# Substitutions in a minibinder against a Micromonosporaceae sensory transduction regulator

The target is a sensory transduction regulator from Micromonosporaceae, possibly a single domain of it.

Target sequence: MNEDELQRAIKVSLDETFANVALNEFGTIMVPLPGNPIGCKTARLADQSLIVNLEAPVLFDVPTPPASLYELICLMSTDLGYGSFLVIGGPNRDIHIFLRAQLLPEEACGPAIHRAVVLLHEASIREIRRFRSLTPPIGGATAQ

Starting binder: MNRKAELAIDIWFTSSDLFEAKRRGAPPEVIEKLLEQVTNLMMEYGIFKDLSYEETKEKIKKFVEENA

All structures here, and all judgments of whether binding rises, falls or holds, are computed rather than measured.

## Step 1: A8L + R24K

In the binder's first helix, Ala8 rests against target Phe60 and Phe98, while Arg24 has no lasting contact. For the A8L + R24K variant, binding to the target probably improves, and it becomes the best design so far.

Leu8 keeps both phenylalanines and reaches target His96, while Lys24 only grazes target Gln48. Binder Lys4 also gains target Phe60 and a salt bridge to Asp61, though binder Tyr45 leaves Phe60. Fuller filling of the aromatic patch by leucine is a likely reason, although the substitutions are not separated.

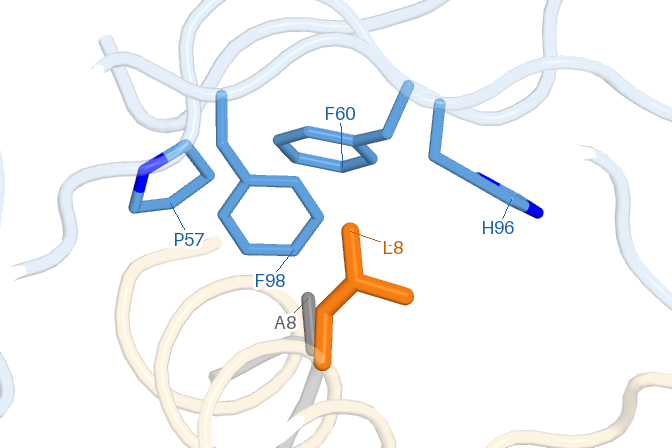
A8L beside target Phe60, His96 and Phe98, with the old side chain gray, the new one orange and target residues blue. Dashes in these pictures mark polar contacts in a single prediction; the description keeps to bonds found in a majority of the models.

## Step 2: L8P + D10K + F13M

Binder Leu8 sits in that aromatic patch, Asp10 hydrogen-bonds to target Asn24 and Thr28, and Phe13 lies across target Thr28, Gly39, Cys40, Lys41, Asn53 and Glu55. When you put all three substitutions into the binder, predicted affinity falls sharply.

The variant has no reliable modelled placement, so its contacts cannot be read. Proline may distort the helix, while the other substitutions reverse a charge and remove a well-packed ring.

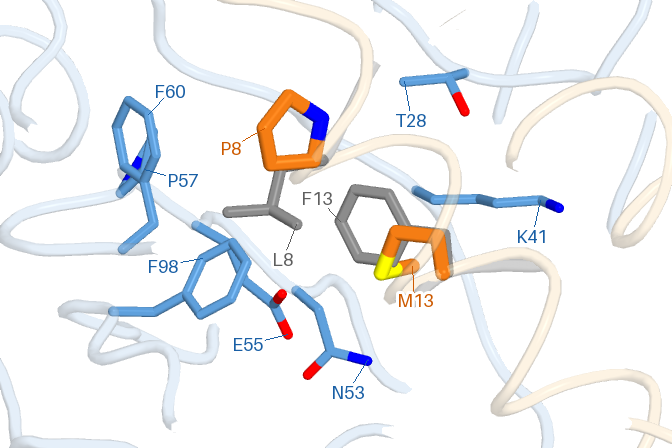
F13M and L8P, laid onto the earlier design's pose, near target Thr28, Lys41, Glu55, Phe60 and Phe98.

## Step 3: K4E + A5S + Y45R

Binder Lys4 touches target Phe60 and pairs with Asp61, and Ala5 touches target Pro37. Tyr45, in the second helix, hydrogen-bonds to and leans on the same Asp61. The interface after these substitutions is plausibly less stable.

Ser5 keeps Pro37 and Arg45 forms a salt bridge with Asp61, but Glu4 brings a negative charge close to that aspartate. Repulsion may contribute, as may the loss of binder Ile47's backbone hydrogen bond to target Asn92.

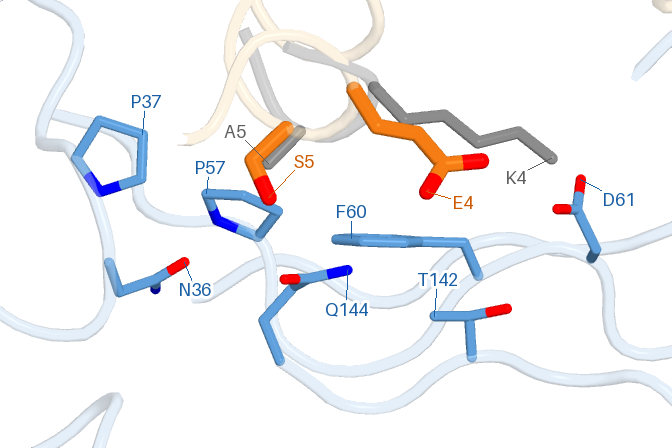
A5S and K4E near target Pro37, Phe60 and Asp61.

## Step 4: L8A + D10A + Y45N

Binder Leu8 covers target Phe60, His96 and Phe98, Asp10 bonds to target Asn24 and Thr28, and Tyr45 holds target Asp61. For this variant, binding probably deteriorates greatly.

Ala8 retains only Phe60, Ala10 merely brushes Asn24, and Asn45 has no persistent partner. Binder Ile47 also leaves target Asn92. The shorter side chains seem to give up packing and hydrogen bonds at several sites together.

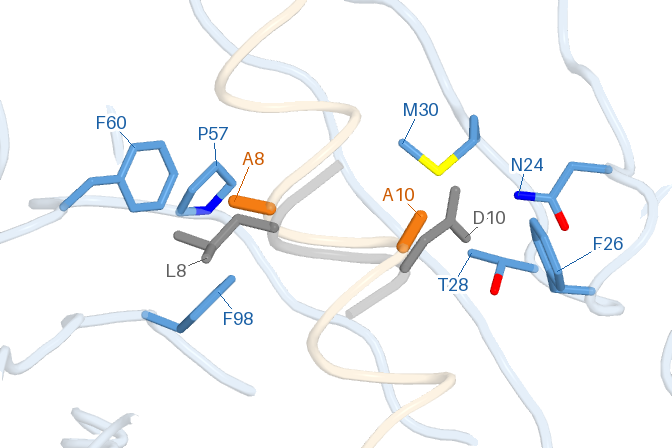
L8A and D10A near target Asn24, Thr28, Phe60 and Phe98.

## Step 5: A5I + I9A + L41M

Binder Ala5 touches target Pro37, Ile9 nestles among target Met30, Pro37, Gly39 and Pro57, and Leu41 meets target Phe26. When you put these substitutions in, expected affinity drops steeply.

No dependable bound arrangement emerges. Alanine at 9 could leave a hydrophobic hollow unfilled, and isoleucine at 5 could crowd its surroundings, but neither idea can be checked.

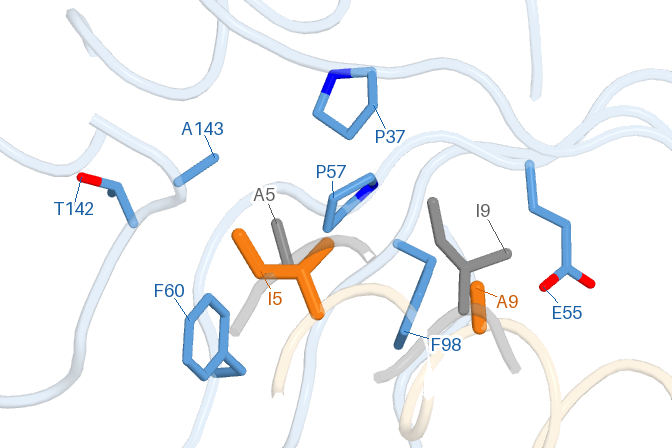
I9A and A5I near target Pro37, Pro57, Phe60 and Phe98.

## Step 6: I9V + L41R + F63Y

Binder Ile9 occupies the hollow by target Met30, Leu41 touches target Phe26, and Phe63, in the third helix, lies on target Gly90 and Pro91. The resulting interface is plausibly much less stable.

Val9 keeps Met30 and Pro57 and meets target Phe98, but loses Pro37 and Gly39. Arg41 still touches Phe26, and Tyr63 adds a hydrogen bond to the backbone of target Gly89. A poorer fit at position 9 may matter, though these modest changes do not fully explain so large a loss.

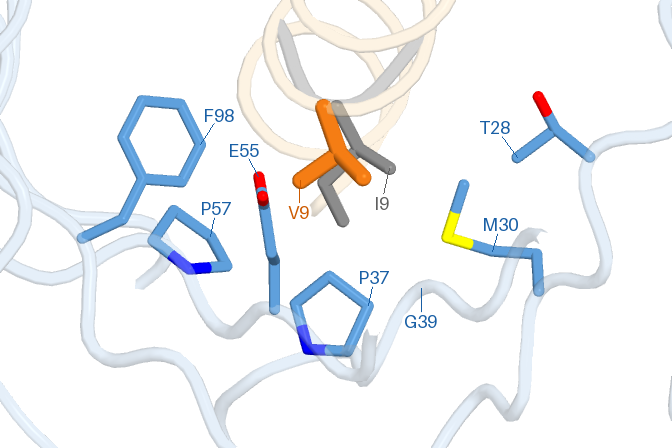
I9V among target Met30, Pro37, Gly39, Pro57 and Phe98.

## Step 7: I9N + Y45K

Binder Ile9 contacts target Met30, Pro37, Gly39 and Pro57, and Tyr45 bonds to target Asp61. For the I9N + Y45K variant, binding probably deteriorates severely.

Asn9 retains only Met30, and a polar amide likely suits this nonpolar site poorly. Lys45 pairs with Asp61, but binder Lys4 loses its own bridge there, and binder Ile47 loses its hydrogen bond to target Asn92.

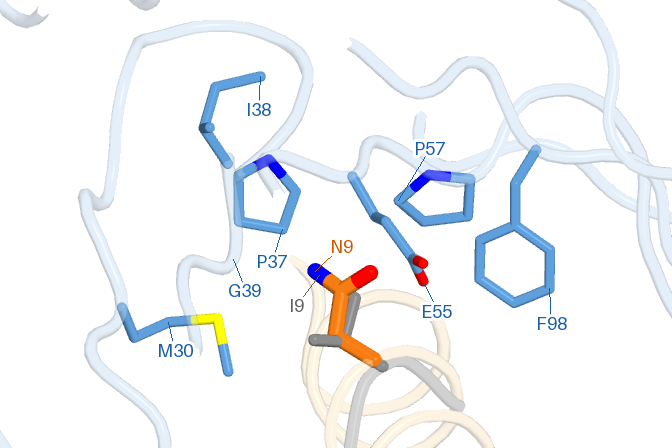
I9N among target Met30, Pro37, Gly39 and Pro57.

## Step 8: L8A + Q37K + I47L

Binder Leu8 fills the aromatic patch, Gln37 touches target Phe26, and the loop residue Ile47 meets target Asn92 through packing and a backbone hydrogen bond. When you make these substitutions, predicted affinity falls.

Ala8 loses target His96, and Lys37 stays on Phe26. Leu47 trades Asn92 for target Asp61, which loses its polar links to binder Lys4 and Tyr45. Thinner packing and a rearranged loop may both contribute.

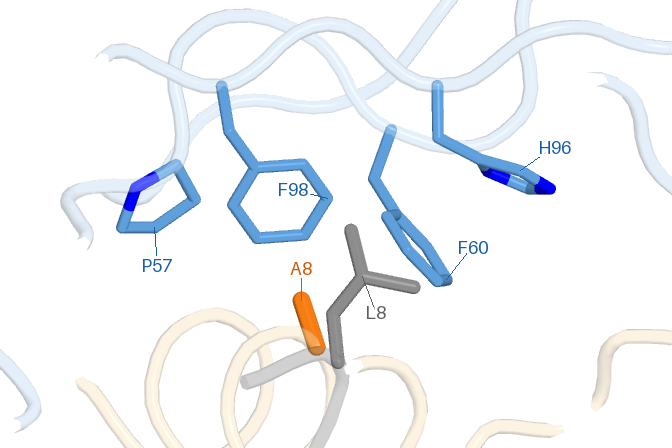
L8A beside target Phe60, His96 and Phe98.

## Step 9: W12Y + I47S

Binder Trp12 hydrogen-bonds to target Glu55 and covers Leu86, Ile88 and Phe98, while Ile47 adjoins target Asn92. The interface after W12Y + I47S is plausibly as stable as before, and the step 1 design is kept.

Tyr12 lies against Glu55, Leu86 and Ile88, so a smaller ring appears sufficient. Ser47 preserves the bond to Asn92, suggesting that the backbone matters more here than the side chain.

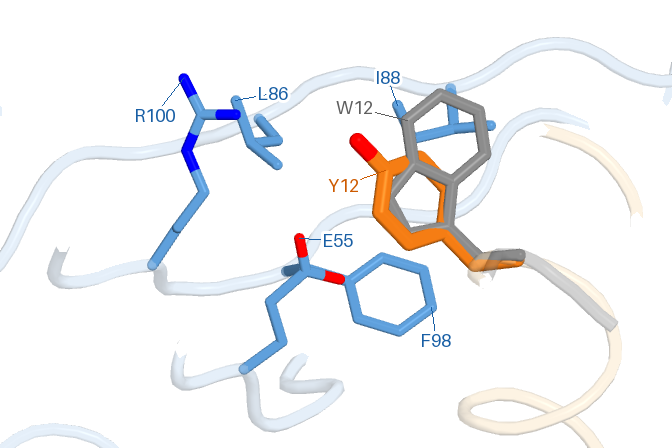
W12Y near target Glu55, Leu86, Ile88 and Phe98.

## Step 10: F13L + K24L + Q37R

Binder Phe13 spans the target's strands around Gly39, Lys24 skims target Gln48, and Gln37 touches target Phe26. For this variant, binding probably deteriorates.

Leu13 holds only target Lys41 and Glu55, Leu24 makes no steady contact, and Arg37 keeps Phe26. The likeliest cost is at position 13, where branched leucine covers less of the sheet than a flat ring.

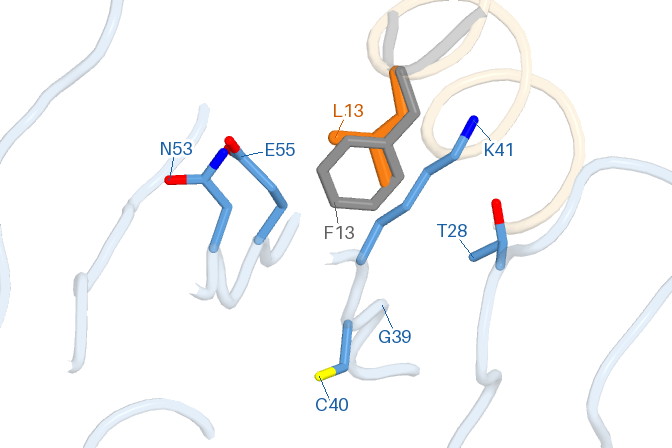
F13L against target Thr28, Gly39, Cys40, Lys41, Asn53 and Glu55.

## Step 11: L8P + I9F

Binder Leu8 and Ile9 fill the neighboring sites around target Phe60 and Met30. When you put L8P + I9F into the binder, computed affinity falls a long way.

Phe9 keeps isoleucine's partners and adds target Ile38, Glu55 and Phe98, but Pro8 retains only Phe60, and binder Lys4 loses Phe60 and Asp61. Proline lacks the backbone NH that a helix needs, so it may be responsible, leaving phenylalanine's own effect unknown.

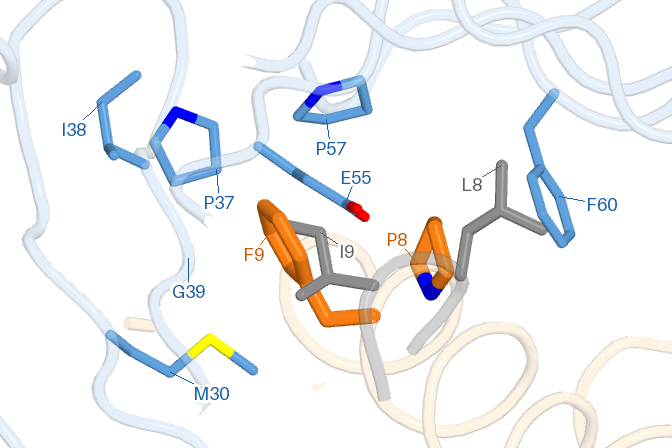
I9F and L8P near target Met30, Pro37, Ile38, Pro57 and Phe60.

## Step 12: D10E + W12H + Q37H

Binder Asp10 bonds to target Asn24 and Thr28, Trp12 bonds to target Glu55 while covering Leu86, Ile88 and Phe98, and Gln37 touches target Phe26. The interface after these substitutions is plausibly more stable, making this the best design so far.

Glu10 keeps both hydrogen bonds and packs against Thr28. His12 keeps the Glu55 bond and Ile88 but gives up Leu86 and Phe98, and His37 stays on Phe26. Binder Lys33 gains Phe26 and a salt bridge to target Glu25, while binder Leu41 leaves Phe26. Better polar pairing may outweigh the lost packing, but no single substitution can be credited.

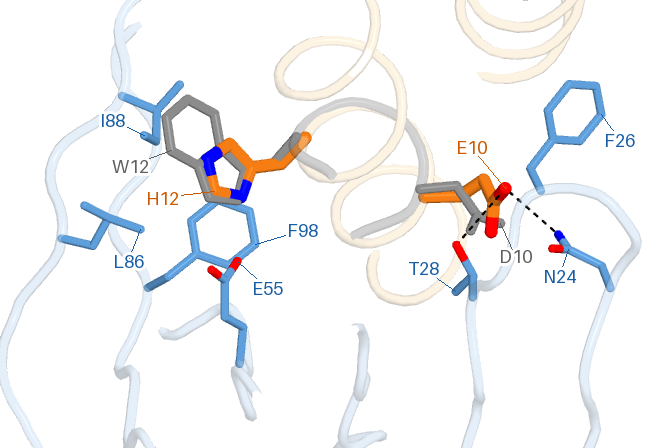
W12H and D10E near target Asn24, Thr28, Glu55 and Ile88.

## Step 13: N2M + K59I

Binder Asn2 only brushes the target loop from Leu33 to Pro37, and Lys59 has no stable partner. For the N2M + K59I variant, binding probably persists unchanged, and the step 12 design stays.

Met2 settles on target Asn36 and Pro37, and Ile59 grazes target Pro91. Binder Glu10 loses its bond to target Thr28, perhaps offsetting a small gain at the rim.

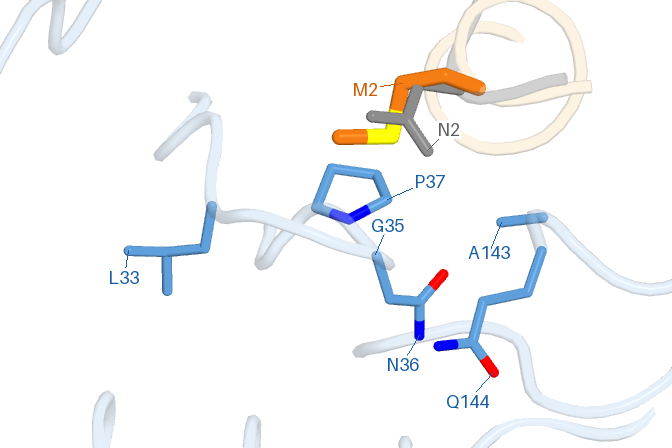
N2M beside target Leu33, Gly35, Asn36 and Pro37.

## Step 14: N2M + K33R

Binder Asn2 skims that same loop, while Lys33 pairs with target Glu25 and touches Phe26. When you put N2M + K33R in, predicted affinity holds, so neither is carried forward.

Met2 again meets target Asn36 and Pro37. Arg33 reproduces lysine's contacts, suggesting that either long, positive side chain serves.

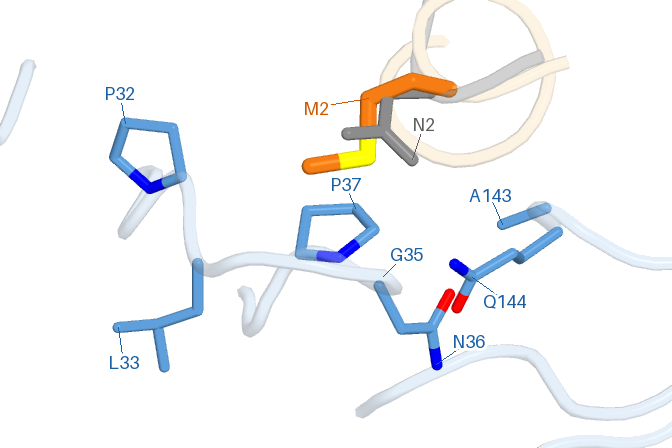
N2M near target Pro32, Leu33, Asn36 and Pro37.

## Step 15: N2M + L8M + S15T

Binder Asn2 lies at the rim, Leu8 now touches target Phe60 and His96, and Ser15 has no regular contact. The new interface is plausibly as stable as before, and the best design so far stands.

Met2 reaches target Gly35, Asn36 and Pro37, while Thr15 remains unengaged. Met8 covers Phe60, His96 and Phe98, apparently an adequate hydrophobic replacement. Binder Lys4 loses its bridge to target Asp61 without a net penalty.

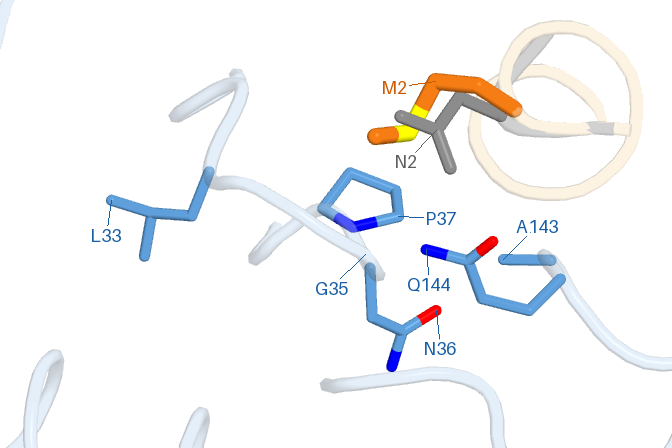
N2M beside target Gly35, Asn36, Pro37 and Ala143.

## Step 16: K33R + F63H

Binder Lys33 engages target Glu25 and Phe26, and Phe63 rests on target Gly90 and Pro91. For this variant, binding probably stays much the same, and it is not adopted.

Both new residues keep those contacts. Histidine's flat ring seems to cover the glycine and proline about as well as phenylalanine's does.

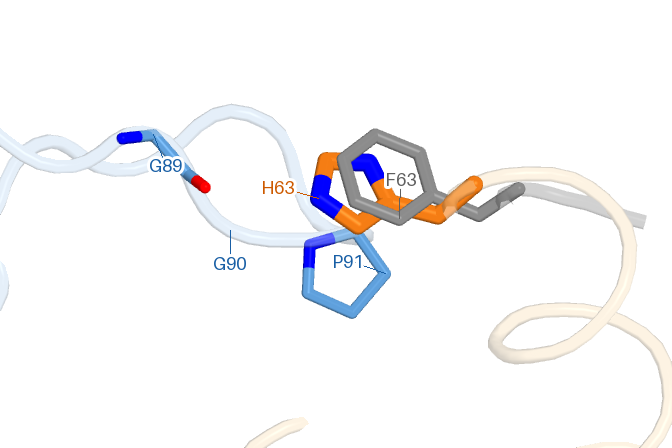
F63H against target Gly89, Gly90 and Pro91.

## Step 17: E10Y + D17Y

Binder Glu10 hydrogen-bonds to target Asn24 and Thr28, and Asp17 forms a salt bridge with target Lys41. When you put both tyrosines in, expected affinity holds, and they are not kept.

Tyr10 lies on target Thr28 and Met30, and Tyr17 on target Phe26 and Lys41. Aromatic packing appears to compensate for the lost polar bonds.

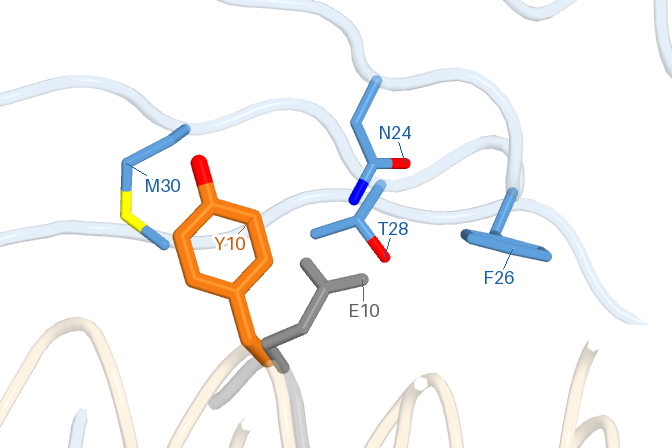
E10Y near target Asn24, Phe26, Thr28 and Met30.

## The resulting design

The best design overall comes from step 12 and carries A8L + D10E + W12H + R24K + Q37H. Its interface is confidently modelled, and it is predicted to bind better than the starting binder.

Final sequence: MNRKAELLIEIHFTSSDLFEAKRKGAPPEVIEKLLEHVTNLMMEYGIFKDLSYEETKEKIKKFVEENA

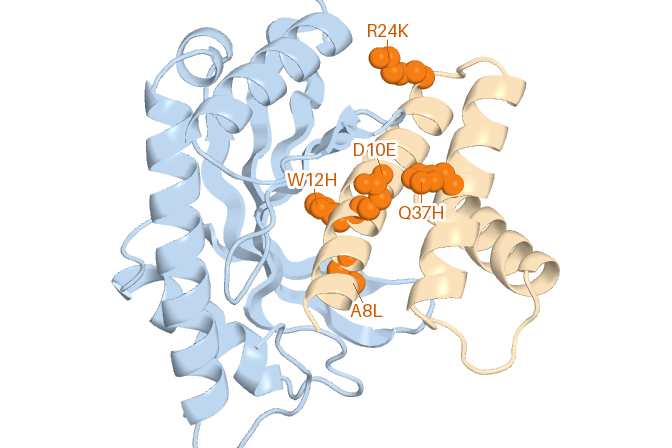
The whole final complex, with the target pale blue, the binder pale orange and side chains that differ from the start as orange spheres.

## What this target wants

The predictions favor a first helix that lays hydrophobic side chains across the target's strands and nearby loops: leucine or methionine at binder position 8 by target Phe60 and His96, isoleucine at 9 by Met30, Pro37 and Pro57, and phenylalanine at 13 over Gly39. Position 12 accepts histidine, tryptophan or tyrosine next to target Glu55 and Ile88. Acids at binder positions 10 and 17 suit target Asn24, Thr28 and Lys41, although a pair of tyrosines does about as well.

Elsewhere, the predictions favor lysine or arginine at binder position 33 for target Glu25, and Tyr45 for target Asp61. They also favor a binder loop whose backbone at 47 reaches target Asn92, and phenylalanine or histidine at 63 over target Pro91. Extra packing from binder position 2 brings no evident gain.

The changes to avoid in the binder are proline or alanine at 8, smaller or polar residues at 9, loss of the ring at 13 or 45, and an acid at 4 facing target Asp61. Each appears only alongside other substitutions, so its individual cost to predicted binding remains an inference.